Engineer: What surface does this minibinder cover on its target, the phosphocarrier protein from Eggerthellaceae?

The target sequence is: MFSEKVTLVNPQGFHMRPASLIVAEVGKHDATVTIVRDGNEIPGNSLMAMMAAGIKCGEEIEIRAEGPEEEAAGRAIVDFIASGMGD

The starting binder is: RSLAERIRAAVDGGEDEGKLIAMLLEFVEEVRVPADRSRSPDLKTAFKILENAAKDIRPSLYSSPEIFYDVFRQLFDELVELAADLAADIAHQ

Predicted structure:
């Protein structure tokens, strides 16, 4: 299982555009991605669950990935978030 | 008035959440037409993700109406932008 913590650095945090890009990236991999915030699990394939969570700039979250492509999926999502999610 | 212009006015005017969702689903059908014509896998994937979001959005997902309207507006804005991207993509096919 891939597991790595990452901190949001973009001012708007998880807003619709980057959340949708995460869902798209997750869909490219044979892996189940879960975002963990304060012990609460958010499915990495659910745009509306991500928007409901409302994760903000400066928050630390954990990216978990499980499956044949868990390393590629987890790395892609963590790196995207760490880079500022295109903002 | 285009449907997009009517939705913008409705959300800015605080229209009923259920009615806003119905209008948004109608707009998704307008965007589906160019999405089906596009040869861009990325744009087709973007459409599917936003379509699913439009089918899933509910006022009960959010702790207040203010948050619902904010999420609705963001989703609508992304669909409008996708429609523009699709139109540009098709013009270059």
């Amino acid at each position: 299982m891939f597991s790595e913590k990452v901190t949001l650095v973009n001012p708007q945090g998880f807003h619709m555009r980057p959340a949708s890009l995460i869902v798209a990236e997750v869909g490219k991999h044979d892996a189940t991605v879960t975002i963990v915030r304060d012990g609460n699990e958010i499915p990495g394939n659910s745009l509306m669950a991500m928007m409901a969570a409302g994760i903000k700039c400066g928050e630390e979250i954990e990216i978990r990935a499980e499956g044949p492509e868990e390393e590629a999926a987890g790395r892609a999502i963590v790196d995207f978030i760490a880079s500022g999610m295109g903002d | 008035r285009s449907l997009a212009e009517r939705i913008r006015a409705a959300v800015d005017g605080g229209e009923d959440e259920g009615k806003l969702i119905a209008m948004l689903l109608e707009f998704v059908e307008e965007v589906r037409v160019p999405a089906d014509r596009s040869r861009s896998p990325d744009l087709k994937t973007a459409f599917k993700i936003l379509e699913n979001a439009a089918k899933d959005i509910r006022p009960s997902l959010y702790s207040s109406p203010e948050i619902f309207y904010d999420v609705f507006r963001q989703l609508f804005d992304e669909l409008v932008e996708l429609a523009a991207d699709l139109a540009a993509d098709i013009a270059h096919q």

Analyst: It covers a mostly helical, largely nonpolar patch, with target Met16, Arg17, Ser20, Val23 and Ala24 along one stretch and Leu47, Met48, Met51 and Ala52 along another. The binder meets it with helices 3 and 4 and the loop between them. All structures and outcomes here are computed predictions, untested by experiment.

Engineer: Each mutant is built on the best design so far, the incumbent, and compared with it. How does the binder take Leu61Gln/Leu75Ile?

Analyst: It underperforms the start badly in silico. Loop residue Leu61 grazes target Met48 and Ala52, while Leu75 on helix 4 rests against target Met16. The mutant has no reliable placement, so its contacts are unknown.

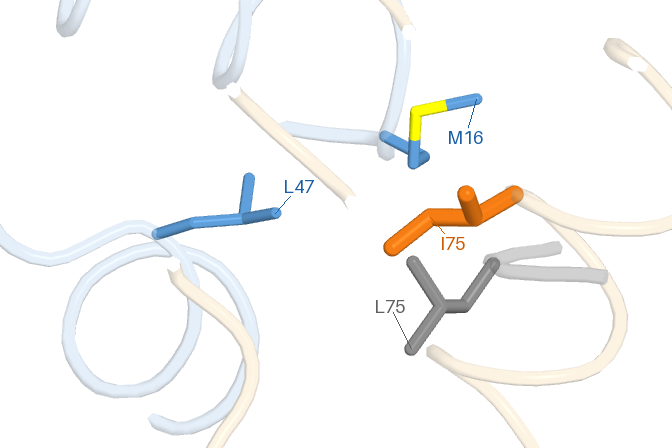
Leu75Ile is shown with the old side chain gray, the new one orange, and target Met16 and Leu47 blue. The close-ups each come from a single predicted structure, whose polar contacts are dashed; the text counts only contacts that most of the models share.

Engineer: What about Ala53Gly/Val71Leu?

Analyst: This outperforms the start in silico and becomes the incumbent. On helix 3, Ala53 lies against target Leu47 and Met48, which glycine only brushes. Leu71 on helix 4 keeps valine's contacts with target Met48 and Met51, and binder Ile49 now reaches Leu47. Removing the methyl may let helix 3 settle closer, but neither mutation can be credited alone.

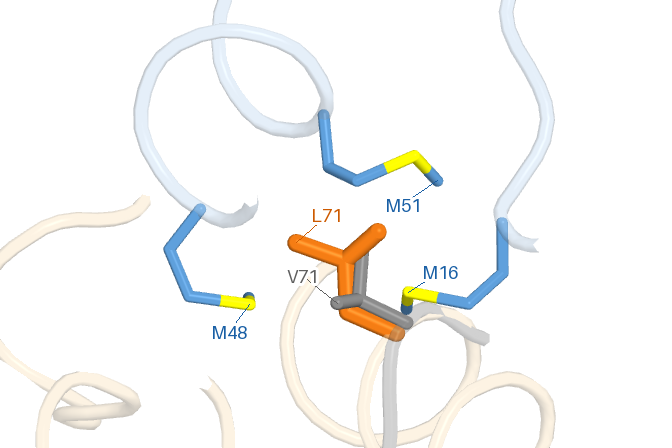
Val71Leu appears beside target Met16, Met48 and Met51.

Engineer: And Leu75Phe/Glu78Gln, both on helix 4?

Analyst: It underperforms by a wide margin. Phe75 adds target Leu47 and Met48 to its Met16 contact, but neutral Gln78 keeps only Met16, losing glutamate's packing and salt bridge with target Arg17. Binder Glu81 also loses its Arg17 bridge, Gln74 its hydrogen bond to the Met16 backbone, and Leu71 its Met48 contact. The larger ring may displace the helix.

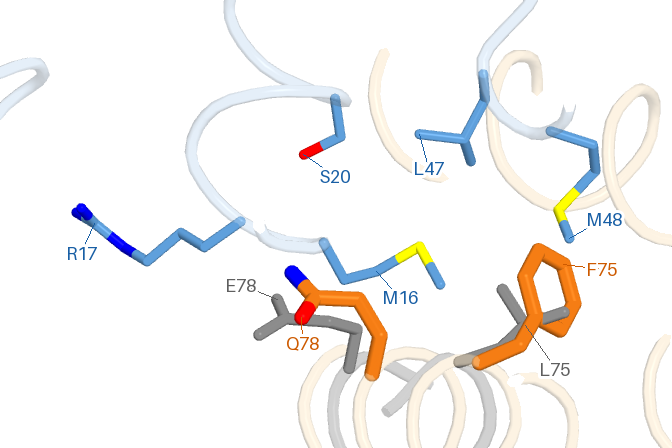
Leu75Phe/Glu78Gln is drawn with target Met16, Arg17, Ser20, Leu47 and Met48.

Engineer: How does Thr45Tyr/Asp56Met on helix 3 fare?

Analyst: In silico it falls far below the incumbent. Thr45 touches target Ala24 and Asp56 touches target Met48. Both replacements are bigger and less polar, but without a dependable model of the complex, the cause stays open.

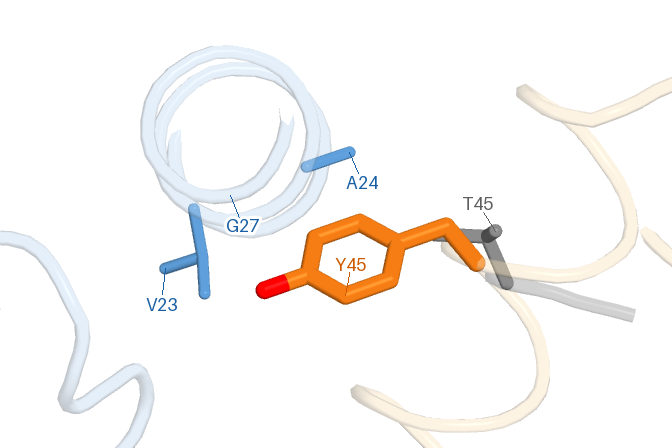
Thr45Tyr is shown near target Val23, Ala24 and Gly27.

Engineer: What happens with Gln74Tyr/Leu75Tyr?

Analyst: It underperforms heavily, with no trustworthy pose. Both original residues lie against target Met16, and Gln74 hydrogen-bonds to its backbone. Adjacent aromatic rings plausibly crowd that spot and sacrifice the bond.

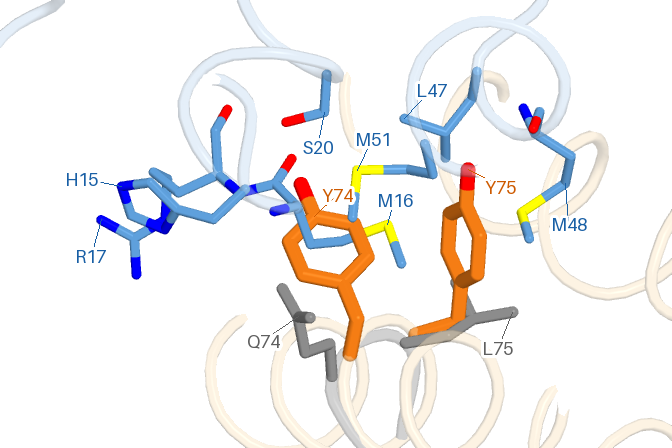
Gln74Tyr/Leu75Tyr is overlaid on the earlier design's pose, among target residues including His15, Met16, Arg17 and Leu47.

Engineer: And Leu50Glu/Tyr62Phe?

Analyst: That mutant greatly underperforms and cannot be placed with confidence. Leu50 on helix 3 skims target Leu47, and Tyr62 in the loop contacts target Ala52. A charge beside a nonpolar patch seems likelier to hurt than a lost hydroxyl, though this pair cannot separate them.

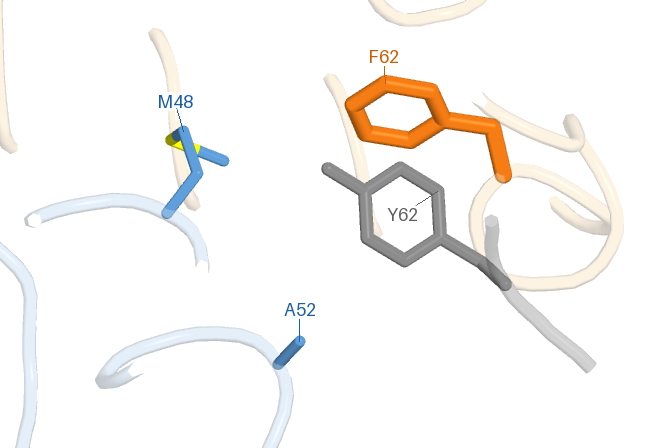
Tyr62Phe is overlaid on the earlier design's pose, with target Met48 and Ala52.

Engineer: What does Asp56Ala/Tyr62Ile do?

Analyst: It underperforms sharply in silico. Shrinking these side chains could remove Asp56's contact with target Met48 and the ring's contact with target Ala52, but the mutant's position is too uncertain to confirm that.

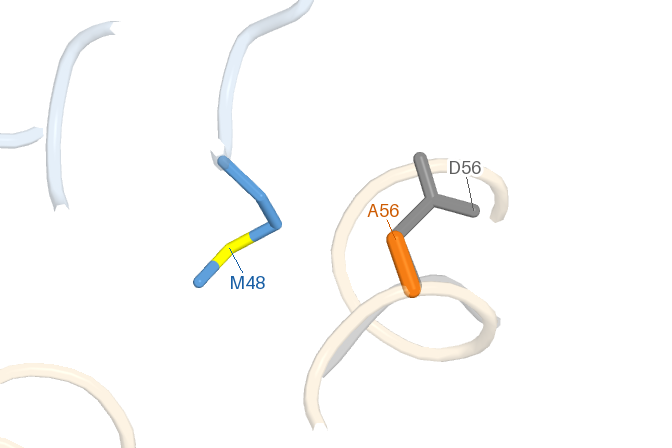
Asp56Ala appears with target Met48.

Engineer: How about Ile49Val/Leu75Tyr?

Analyst: The incumbent far outperforms it. Ile49 on helix 3 spans target Ser20, Val23, Ala24 and Leu47, and the shorter valine misses Leu47. Tyr75 reaches Leu47 as well as Met16, while binder Tyr62 leaves target Ala52. Bulk in one place apparently does not replace fit in another.

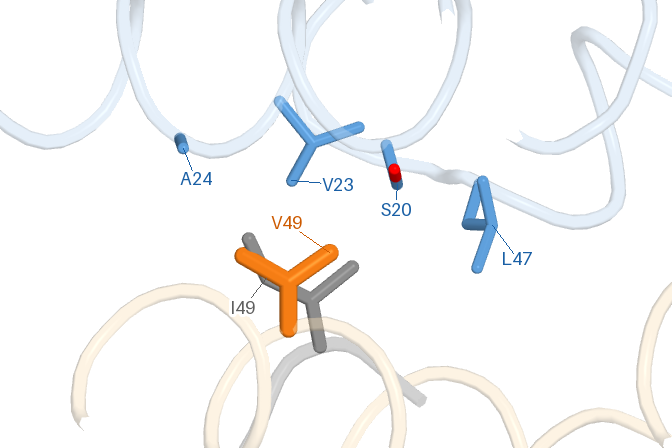
Ile49Val is drawn with target Ser20, Val23, Ala24 and Leu47.

Engineer: And Ile49Leu/Leu71Gly?

Analyst: It underperforms severely, and no convincing complex emerges. Leucine moves the branch point of the side chain facing target Ser20, Val23 and Ala24. Glycine removes the side chain covering target Met48 and Met51, and may also loosen helix 4.

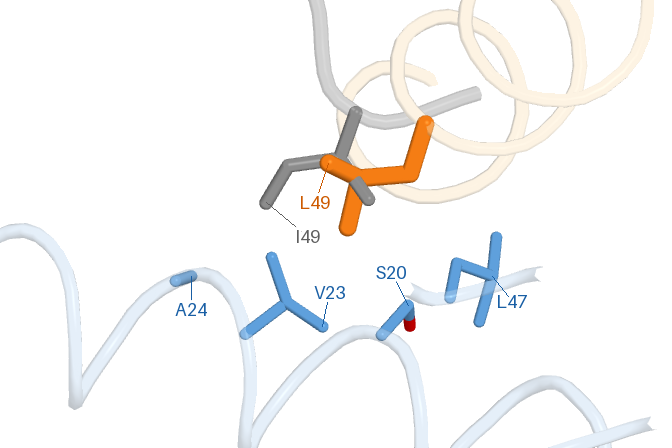
Ile49Leu is shown beside target Ser20, Val23, Ala24 and Leu47.

Engineer: What comes of Ile57Leu/Leu75Ile?

Analyst: This pair underperforms by a long way. Loop residue Ile57 sits against target Met48, whereas leucine hardly reaches it. Ile75 keeps target Met16 and gains Met48, but binder Leu71 loses Met48. Both swaps preserve size and hydrophobicity, which suggests that shape matters here.

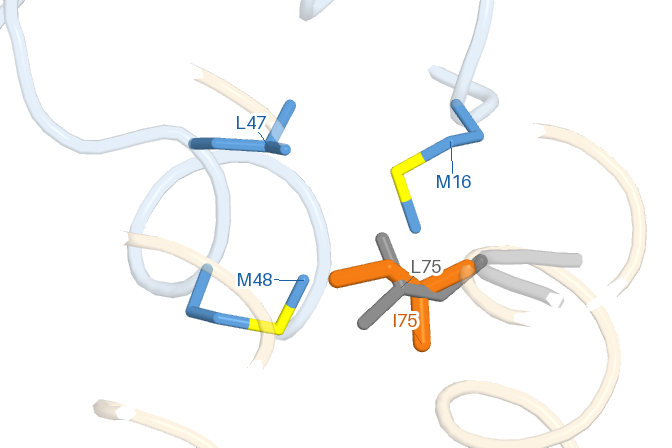
Leu75Ile appears with target Met16, Leu47 and Met48.

Engineer: And Gly53Asn/Ile57Leu?

Analyst: In silico it greatly underperforms, with no settled placement. Asparagine puts a polar group where glycine just brushes target Leu47 and Met48, and leucine reshapes the loop's contact with Met48. Either could disturb that nonpolar junction.

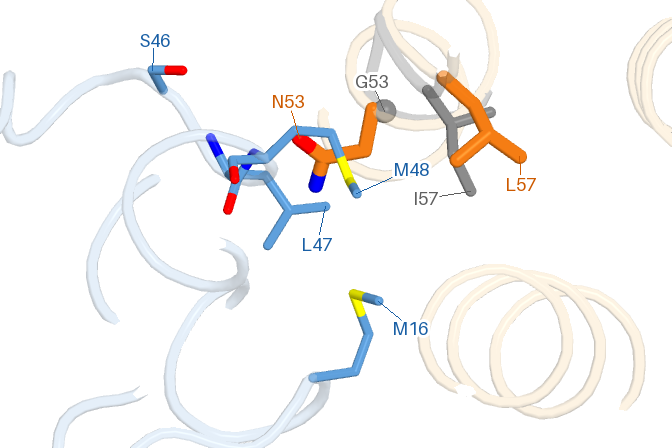
Gly53Asn/Ile57Leu is overlaid on the earlier design's pose, with target Met16, Ser46, Leu47 and Met48.

Engineer: How does Thr45Arg/Leu71Met compare?

Analyst: It underperforms the incumbent. Arg45 touches target Ala24 as threonine does, without gaining a polar bond. Met71 keeps target Met51 but drops Met48, and binder Tyr62 loses target Ala52, so thinner nonpolar coverage may be the cost.

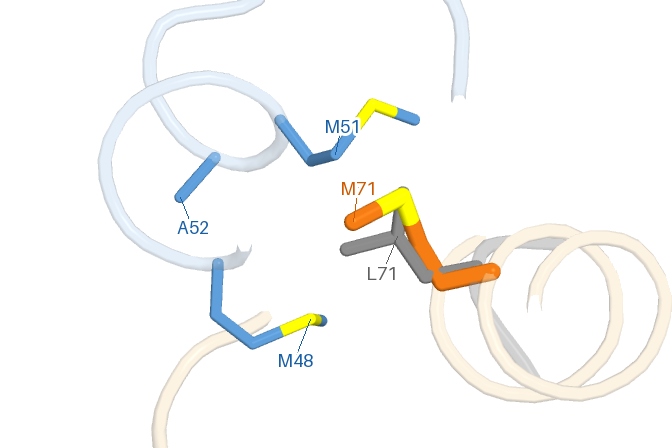
Leu71Met is drawn with target Met48, Met51 and Ala52.

Engineer: And Thr45Gln/Leu71Phe, at the same positions?

Analyst: It roughly ties in silico, so the incumbent stays. Gln45 adds a hydrogen bond to the backbone of target Ala24, and Phe71 trades target Met48 for Ala52 while keeping Met51. Binder Ile49 loses Leu47 and Tyr62 loses Ala52, so gains and losses may cancel.

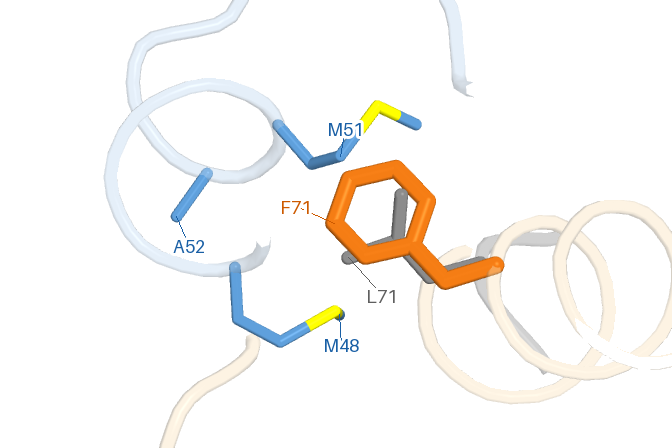
Leu71Phe is shown with target Met48, Met51 and Ala52.

Engineer: What about Ala46Glu/Glu78Met?

Analyst: This mutant outperforms the incumbent in silico and replaces it. Position 46 on helix 3 has no lasting target contact before or after. Met78 gives up the salt bridge to target Arg17 but still lies against Met16 and Arg17. Methionine may suit Met16 and the hydrocarbon stem of arginine while binder Glu81 pairs with the charge, although an indirect contribution from Glu46 remains possible.

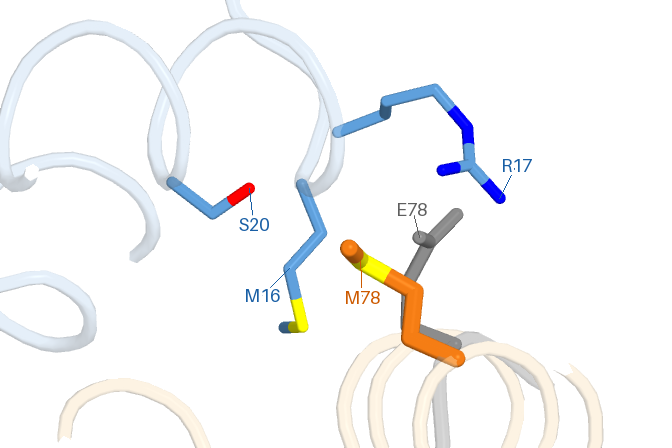
Glu78Met appears beside target Met16, Arg17 and Ser20.

Engineer: How does Ile49Leu/Ile57Leu do?

Analyst: It underperforms the new incumbent badly. Leu49 keeps target Val23 and Ala24 but loses Ser20 and Leu47, and Leu57 only grazes target Met48. Binder Thr45 also leaves Ala24, and Leu75 leaves Met16. Isoleucine's branching near the backbone may help seat the binder at one or both sites.

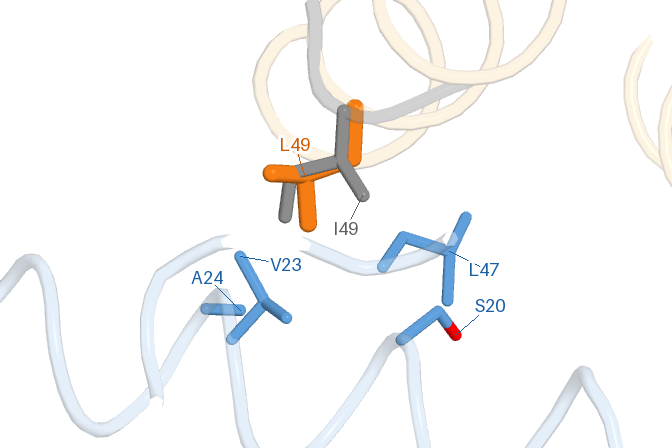
Ile49Leu is drawn with target Ser20, Val23, Ala24 and Leu47.

Engineer: And Tyr62Phe/Leu75Phe?

Analyst: The incumbent outperforms it by a large margin. Phe62 retains target Ala52, Phe75 extends from Met16 to Leu47 and Met48, and binder Met78 gains Ser20. On helix 3, however, Thr45 loses target Ala24, and Ile49 loses Ser20 and Leu47. A ring at 75 may gain its contacts at other residues' expense.

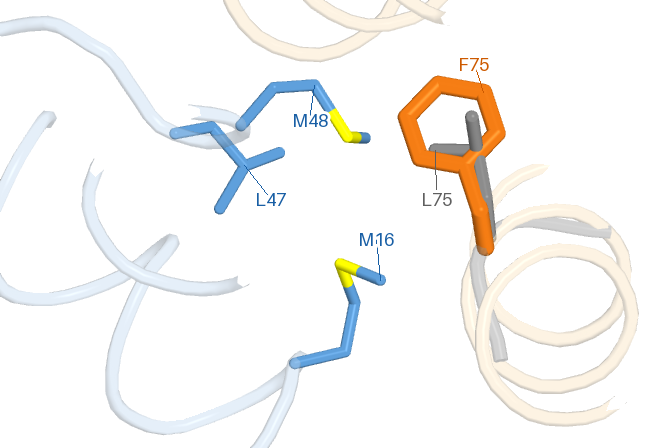
Leu75Phe is shown with target Met16, Leu47 and Met48.

Engineer: What of Ile49Gln/Leu71Phe?

Analyst: It underperforms steeply in silico and has no reliable pose. Gln49 brings an amide to the mostly nonpolar site around target Val23, Ala24 and Leu47. Phe71 replaces a leucine that now touches target Met16, Met48 and Met51. Since Phe71 features in the earlier tie, suspicion falls more on Gln49.

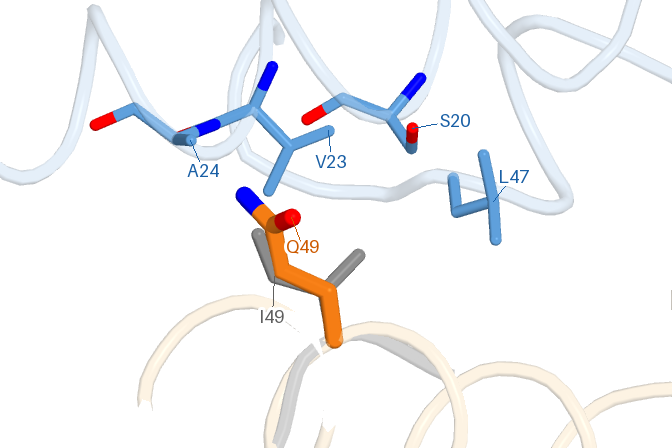
Ile49Gln is overlaid on the earlier design's pose, with target Ser20, Val23, Ala24 and Leu47.

Engineer: And Tyr62Phe/Leu71Val?

Analyst: It outperforms the incumbent in silico, and both mutations are kept. Phe62 holds target Ala52 without the hydroxyl. Val71, the starting residue, keeps target Met48 and Met51 but releases Met16. Binder Leu61 now settles against Met48, while Ile49 loses Leu47. The loop may fit more snugly, though the contacts cannot say which mutation is responsible.

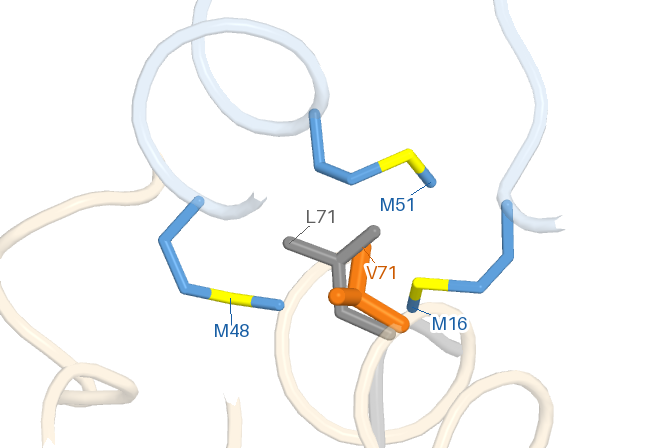
Leu71Val appears with target Met16, Met48 and Met51.

Engineer: Which design is best overall?

Analyst: That one, which differs from the start by Ala46Glu/Ala53Gly/Tyr62Phe/Glu78Met. It far outperforms the start in silico, and its interface is predicted with confidence.

Its sequence is: RSLAERIRAAVDGGEDEGKLIAMLLEFVEEVRVPADRSRSPDLKTEFKILENGAKDIRPSLFSSPEIFYDVFRQLFDMLVELAADLAADIAHQ

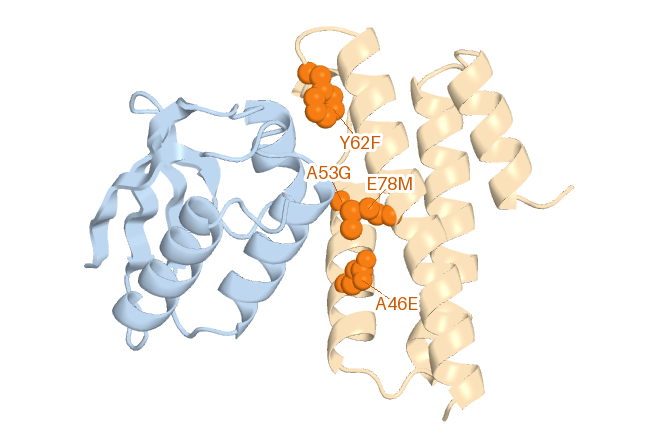
The whole final complex has the target in pale blue and the binder in pale orange, with side chains that differ from the start as orange spheres.

Engineer: So what does this target want from a binder?

Analyst: The predictions favor closely fitted nonpolar side chains: binder Ile49 against target Ser20, Val23 and Ala24, Ile57 and Leu61 against Met48, Val71 across Met48 and Met51, an aromatic ring at 62 on Ala52, and Leu75 and Met78 on Met16. Among the binder's polar residues, Gln74 bonds to the Met16 backbone, Glu81 pairs with Arg17, and Thr45 and Asp56 touch Ala24 and Met48 respectively.

They favor keeping binder position 53 tiny and disfavor aromatics or isoleucine at 75, leucine at 57, glycine at 71, a charge at 50, and replacing Ile49 or Asp56. Because the mutations come in pairs, these preferences are inferences, best supported where they recur, at 49, 57 and 75. Extra contacts from one bulky residue appear to count for little when its neighbors lose theirs.